Replacements in an antibody Fv designed against YhbY

The target is the bacterial ribosome assembly RNA-binding protein YhbY: MLTPKQRKYLEKEAHEMTPTAFIGKNGLTATVVHAVVENIDKNELIKVKIQKDAPVDKREAAQKIAEASGAEIVRIIGGTIILFKPLKENSRFPLP

The starting Fv, numbered sequentially along each chain, is: VH: EVKLEESGGGLVQPGGSMKLSCAASGFKYGPLIRDWVRQSPEKGLEWVAEIIPITPSSAIHYAESVKGRFTVSRDDSKSSVYLQMNSLRAEDTGIYYCSGGVLKYWGQGTLVTVSA VL: QVVLTQSPGIMSASPGEKVTITCSASSSVRSVYWFQQKPGTSPKLWIYSTSNLASGVPARFRGSGSGTSYSLTISRMEAEDAATYYCQQYSNDIYTFGGGTKLEIK

The two are predicted to dock like this:
Amino acid sequence: MLTPKQRKYLEKEAHEMTPTAFIGKNGLTATVVHAVVENIDKNELIKVKIQKDAPVDKREAAQKIAEASGAEIVRIIGGTIILFKPLKENSRFPLP
Amino acid sequence: EVKLEESGGGLVQPGGSMKLSCAASGFKYGPLIRDWVRQSPEKGLEWVAEIIPITPSSAIHYAESVKGRFTVSRDDSKSSVYLQMNSLRAEDTGIYYCSGGVLKYWGQGTLVTVSA
Amino acid sequence: QVVLTQSPGIMSASPGEKVTITCSASSSVRSVYWFQQKPGTSPKLWIYSTSNLASGVPARFRGSGSGTSYSLTISRMEAEDAATYYCQQYSNDIYTFGGGTKLEIK
């Protein structure tokens, strides 16, 4: 579980990032979940954008993709979910 | 460490039924994505089914060769998924693996033999 | 559905040789995953998302490719690398695997 200091660090690192996965009008589909898993295993820290027309509860969707990908939720803000899953070795995001 | 353990395999006659279990332990979250993958000398590795806990309920997909005969279910309180196999055929013979985290973690496999 | 064809089906390599195993897709795929399997054991994730080594995989392994053409390369063969390697892709809610390449040590 992320400490407040670690969470603040990751939020700062994610600030300039562009979303790499999207939840659209078809909701949280298997394709979206697979994209999230692939992206976070590669990039460790990602943003997932929930489009306005997505028929999902954003907190529930965030919880489900975090569980399915083994990631931590850094923050949910507006329509954006920030997820973190560090590489075991040589992480690009050494936690304070 | 994440561990997956399959059980329930054995010998069954064509047309019979069998239920496989996959228990998960050593991970942080309960509903991990699970896949059933089978292996035979004739066909190699063959994906069977996947269960993903997504909105509003789980997304479950099956290989065409097993649709209508196999059913995946889950019991999150036991961190387990199940594969109910009905109307079994000789071509269903193989080692059945449970895999988690989109084929990242693998159990040891359980042998299913469908033979007269 | 996408068919993955691996080549060669079986090959041998001496210690220190460069090894290349190919995986050809019947239509373009986003990425390919590779699995290593030794007799009597389960498959192990070896390379994910085309080019990323799984934890504990030696640096002599490399994955590459795009579109319909992918490869796994071992820069210098070692005895412990003898195994069967499978490629795999995911599209349209299903997975498909290649037929495998059995790599033997001379």

All structures and binding outcomes described here are computed predictions, not measurements.

Round 1. Q: What happens with arginine in place of both heavy Pro53 in CDR-H2 and heavy Gly101 in CDR-H3? A: The pair is predicted to boost binding, and this variant becomes the parent sequence. Heavy Gly101 only grazes target Val37, whereas Arg101 rests on target Gly70, forms a salt bridge with target Glu67 and hydrogen-bonds to its backbone. Heavy Pro53 brushes target Lys64, and Arg53 brings a like charge near it. Heavy Tyr29 loses target Gly70, and light Ser49 loses target Glu38. The new bonds may outweigh these costs, though neither replacement is tested alone.

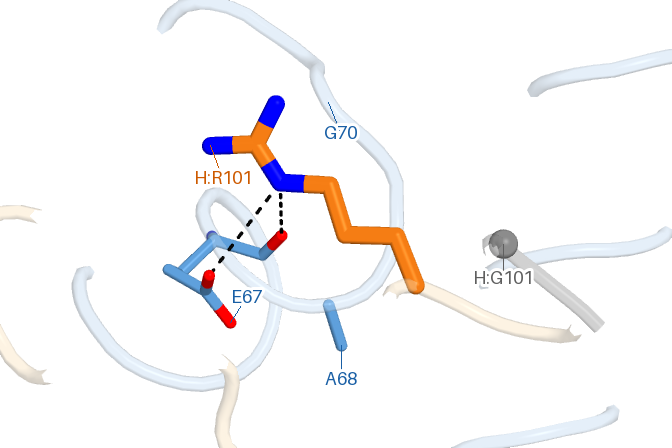
Arginine (orange) in place of heavy Gly101 (gray), with target Glu67, Ala68 and Gly70 in blue. The close-ups each come from a single predicted structure, whose polar contacts are dashed; some don't hold up in repeat predictions, and the text doesn't count them.

Round 2. Q: How does CDR-L1 fare with phenylalanine in place of light Arg30 and asparagine in place of light Tyr33? A: Predicted affinity falls sharply, and the parent sequence stays. Light Arg30 forms a salt bridge with target Glu38, and light Tyr33 hydrogen-bonds to target Asp41. The variant cannot be placed reliably, so its contacts are unknown, but it gives up two side chains suited to this acidic patch.

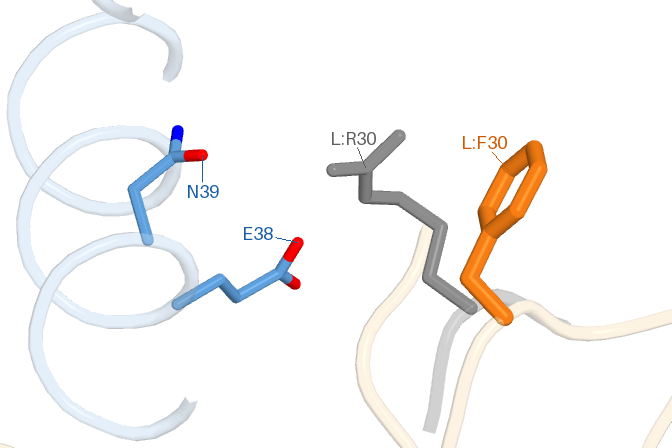
Phenylalanine in place of light Arg30, overlaid on the parent's pose beside target Glu38 and Asn39.

Round 3. Q: What about proline in place of heavy Glu50 in CDR-H2? A: This is predicted to be strongly deleterious and is dropped. The glutamate hydrogen-bonds to target His34, while proline has no polar side chain and makes no lasting contact. Heavy Ile33 also loses target Ala68, and heavy Ile52 loses target Ala30, suggesting that the rigid proline disturbs the neighbouring hydrophobic packing.

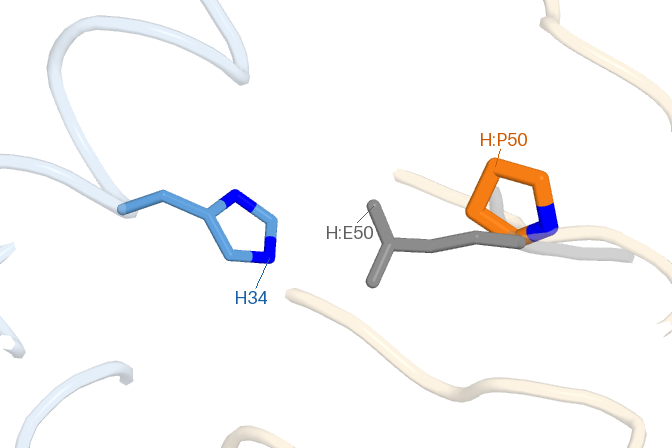
Proline in place of heavy Glu50, with target His34.

Round 4. Q: What does aspartate in place of light Tyr33 do in CDR-L1? A: It is predicted to diminish binding greatly, so tyrosine remains. The tyrosine hydrogen-bonds to target Asp41, and no dependable complex emerges with aspartate. A short side chain probably cannot reach as far, and a negative one may also be repelled by target Glu38 and Asp41.

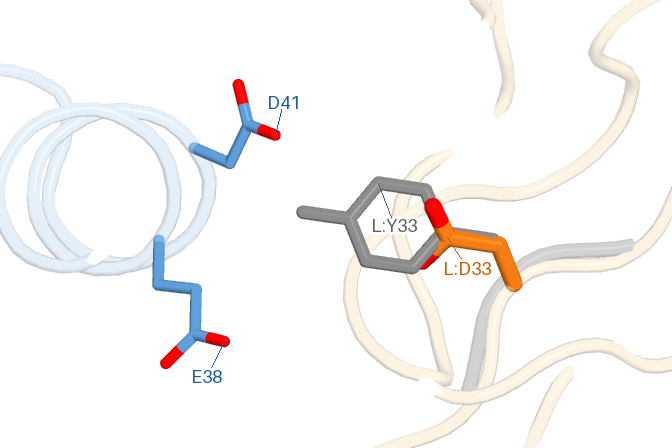
Aspartate in place of light Tyr33, overlaid on the parent's pose near target Glu38 and Asp41.

Round 5. Q: What follows from tryptophan in place of light Ser55 in CDR-L2 and asparagine in place of light Tyr90 in CDR-L3? A: Predicted affinity falls steeply, and neither is kept. Light Ser55 only skims target Lys88, while light Tyr90 lies against target His34. The variant's position is uncertain, and either the added bulk or the lost aromatic contact could be responsible.

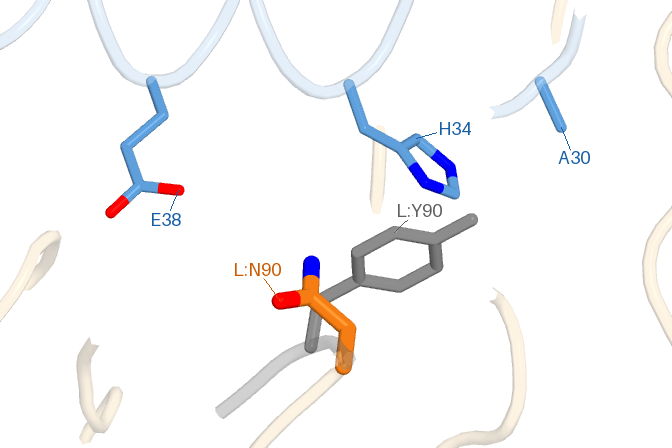
Asparagine in place of light Tyr90, with target Ala30, His34 and Glu38.

Round 6. Q: How about leucine in place of heavy Thr55 in CDR-H2, with lysine in place of light Tyr90? A: Together they are predicted to be highly deleterious, and the parent sequence stands. Leucine lacks the hydroxyl with which heavy Thr55 can bond to target Lys64, and lysine lacks the ring that meets target His34. No trustworthy arrangement is found, and the two effects cannot be separated.

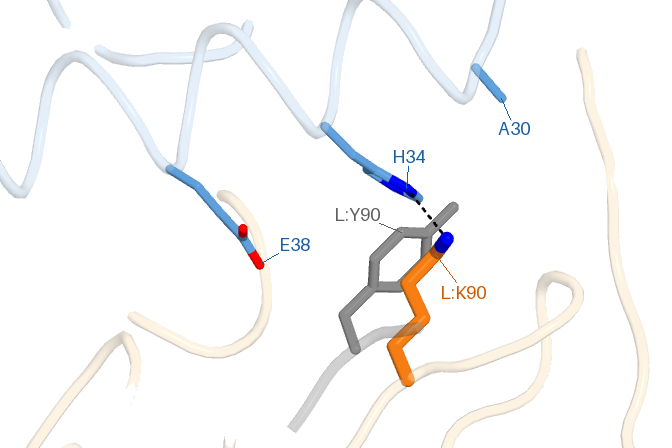
Lysine in place of light Tyr90, with target Ala30, His34 and Glu38.

Round 7. Q: What is the effect of isoleucine in place of light Arg30 in CDR-L1? A: It is predicted to be roughly neutral and is not adopted. The salt bridge to target Glu38 gives way to packing against the same residue, and heavy Leu32 loses touch with target Glu67. That salt bridge thus seems dispensable, which casts suspicion on the loss of light Tyr33 in round 2, although phenylalanine need not behave like isoleucine.

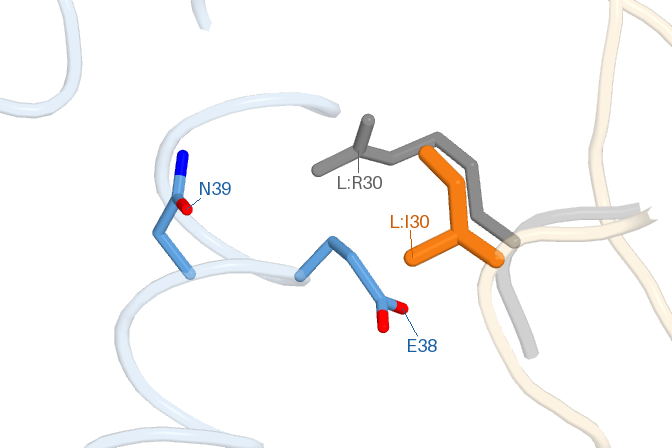
Isoleucine in place of light Arg30, with target Glu38 and Asn39.

Round 8. Q: What does asparagine in place of light Tyr90 do alone? A: Predicted affinity falls far below that of the parent sequence, which is retained. Without the tyrosine against target His34, the Fv has no well-defined position. This replacement is enough to account for a loss like that in round 5, and a broad aromatic face probably suits the histidine ring better than a small amide does.

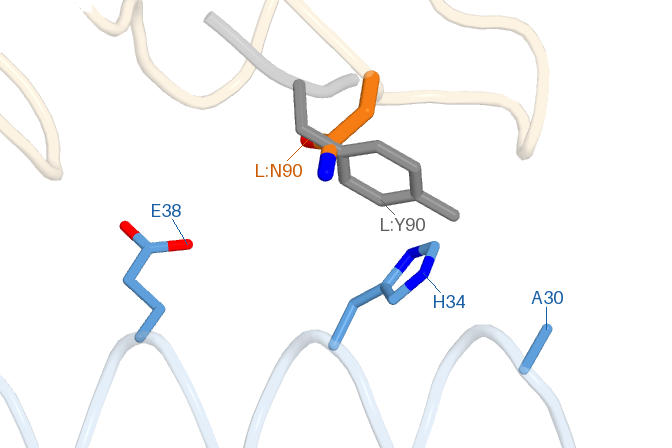
Asparagine in place of light Tyr90, shown alongside target Ala30, His34 and Glu38.

Round 9. Q: What comes of alanine in place of heavy Leu32 in CDR-H1? A: The replacement is predicted to be beneficial and joins the parent sequence. Leucine rests against target Lys64 and Glu67, whereas alanine sits against target Glu67 and Ala68. Its small methyl group may let the loop settle more closely on the end of this helix.

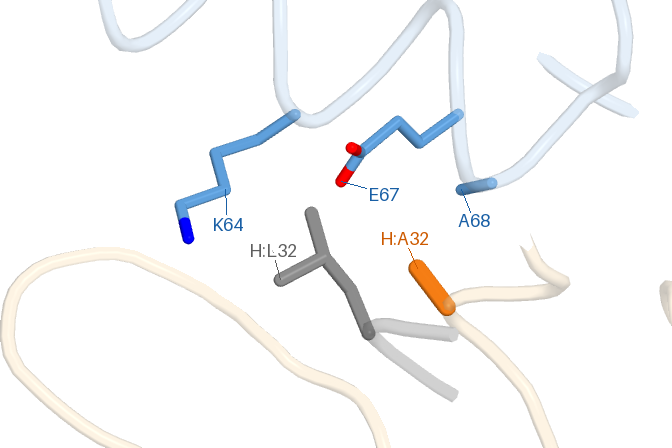
Alanine in place of heavy Leu32, with target Lys64, Glu67 and Ala68.

Round 10. Q: What happens with serine in place of heavy Thr55 and asparagine in place of heavy Arg101? A: The combination is predicted to diminish binding severely and is discarded. In the current parent sequence, heavy Thr55 leans on target Glu60 and heavy Arg101 on target Gly70. Both new side chains are smaller and may give up that packing, but the modelled complex is too uncertain to show which matters.

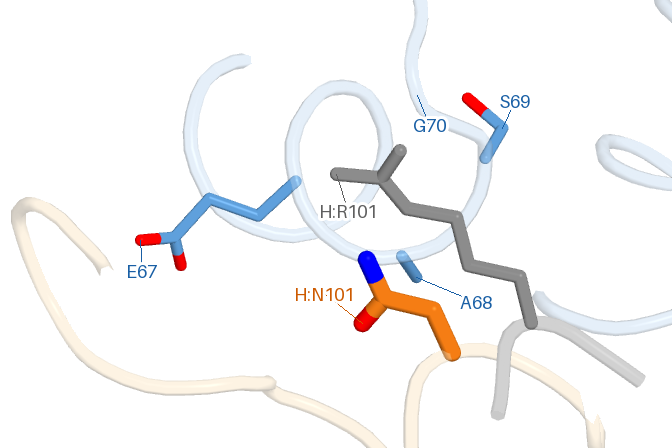
Asparagine in place of heavy Arg101, with target Glu67, Ala68, Ser69 and Gly70.

Round 11. Q: How do histidine in place of light Tyr33 and glutamate in place of light Tyr90 fare? A: They are predicted to be very deleterious, so both tyrosines stay. Light Tyr33 now only grazes target Glu38, while light Tyr90 still lies on target His34. The new contacts cannot be assigned. Glutamate removes a ring and adds negative charge near an acidic surface, a plausible cause, though the histidine may contribute.

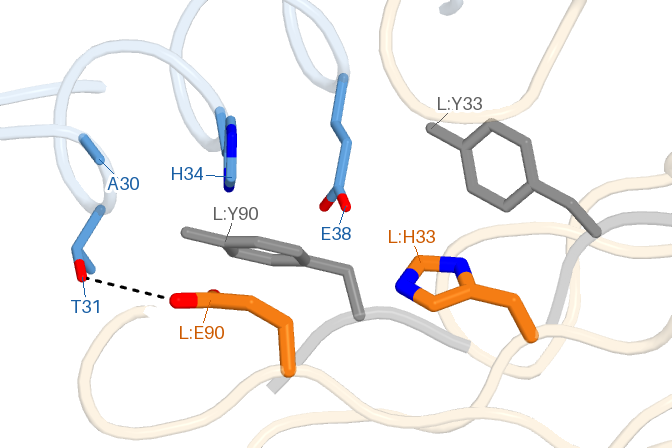
Glutamate in place of light Tyr90 and histidine in place of light Tyr33, with target Ala30, Thr31, His34 and Glu38.

Round 12. Q: What about phenylalanine in place of heavy Arg101 and threonine in place of heavy Val102, both in CDR-H3? A: Predicted affinity rises, and both enter the parent sequence. Where the arginine meets target Gly70, phenylalanine covers target Ala68 and Ser69. Threonine, shaped much like valine, keeps the contacts with target His34 and Val37, and heavy Glu50 gains packing against that histidine. A flat ring may fit well over small residues, but the credit belongs to the pair.

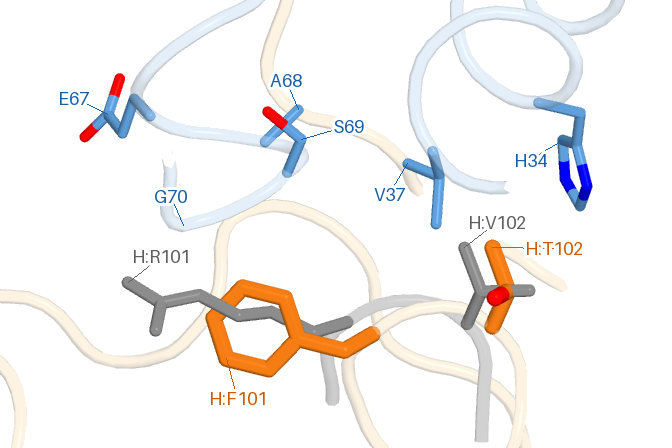
Phenylalanine in place of heavy Arg101 and threonine in place of heavy Val102, with target His34, Val37 and Glu67 through Gly70.

Round 13. Q: What does asparagine in place of light Asp93 do in CDR-L3? A: It is predicted to diminish binding greatly and is not carried forward. The aspartate hydrogen-bonds to target Thr31. With asparagine, the Fv sits differently and this residue merely brushes target Glu67. The charged acceptor may help to fix the orientation, though one bond does not fully explain such a shift.

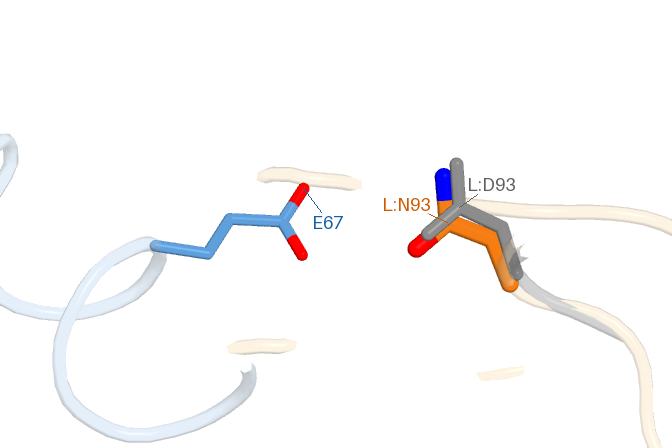
Asparagine in place of light Asp93 near target Glu67, with the parent overlaid on the new pose.

Round 14. Q: What results from tyrosine in place of heavy Arg53 and valine in place of light Tyr95 in CDR-L3? A: Predicted affinity falls a long way, leaving the parent sequence unchanged. Heavy Arg53, still near target Lys64, now forms a salt bridge with target Glu67. Light Tyr95 both presses against target His34 and hydrogen-bonds to it. The variant has no reliable placement, and losing either the charge or the phenol ring could explain that.

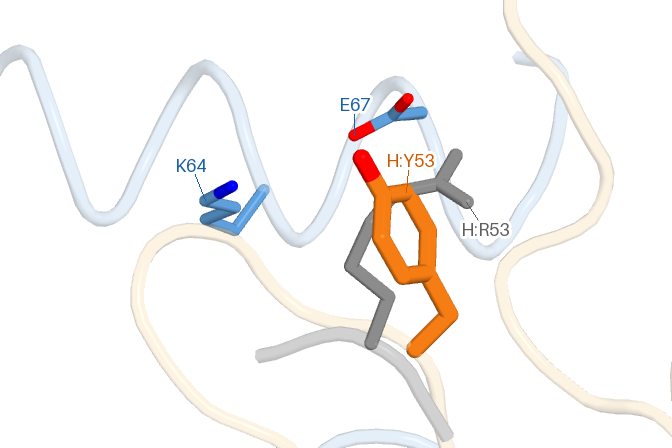
Tyrosine in place of heavy Arg53, overlaid on the parent's pose beside target Lys64 and Glu67.

Round 15. Q: What is the effect of valine in place of heavy Lys104 in CDR-H3? A: It is predicted to be strongly deleterious, and lysine is kept. The lysine lies near the like charge of target Lys85, so removing it might seem helpful, yet the variant finds no convincing position. The contacts do not explain this result.

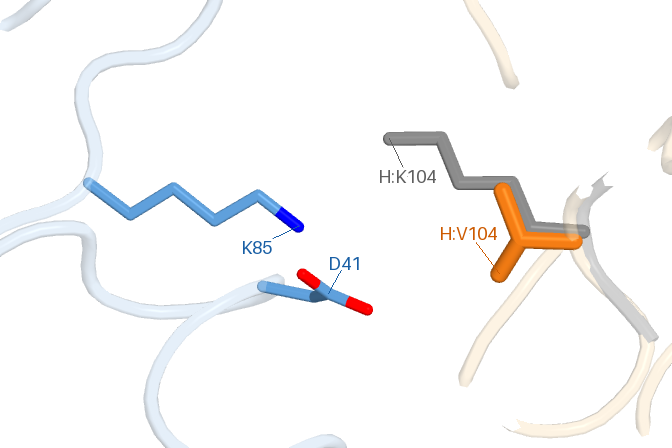
Valine in place of heavy Lys104, overlaid on the parent's pose near target Asp41 and Lys85.

The best design comes from round 12, and its predicted affinity is far above that of the start. It has a confidently modelled interface and carries heavy Ala32, Arg53, Phe101 and Thr102 with the original light chain: VH: EVKLEESGGGLVQPGGSMKLSCAASGFKYGPAIRDWVRQSPEKGLEWVAEIIRITPSSAIHYAESVKGRFTVSRDDSKSSVYLQMNSLRAEDTGIYYCSGFTLKYWGQGTLVTVSA VL: QVVLTQSPGIMSASPGEKVTITCSASSSVRSVYWFQQKPGTSPKLWIYSTSNLASGVPARFRGSGSGTSYSLTISRMEAEDAATYYCQQYSNDIYTFGGGTKLEIK

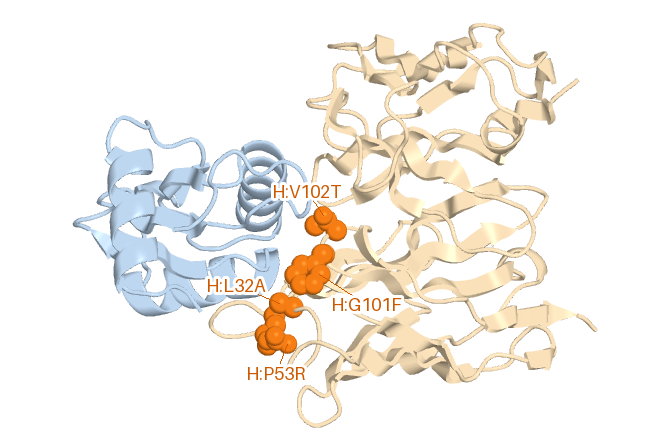
The whole final complex, with the target pale blue, the binder pale orange and side chains that differ from the start as orange spheres.

What does this target want from a binder? The predictions favor surrounding target His34 with aromatic rings and hydrogen-bond partners: light Tyr90, light Tyr95 and heavy Glu50, with heavy Thr102 alongside. Single replacements support light Tyr90 and heavy Glu50 most directly. Along the same helix, light Asp93 bonds to target Thr31, and light Ser31, Ser49 and Tyr48 offer hydrogen bonds to target Glu38 and the backbone of Asp41. Light position 30 accepts either arginine or isoleucine. Heavy Ile33, Ile52 and Ile54 supply hydrophobic packing around target Leu28, Ala30, Val33 and Ala68.

Near target Glu67 to Ser69, the predictions favor a small side chain at heavy position 32, phenylalanine at heavy 101 and arginine at heavy 53, the last two judged only in paired replacements. They disfavor proline at heavy 50, short polar or acidic residues in place of light Tyr33 or Tyr90, asparagine at light 93 and valine at heavy 104.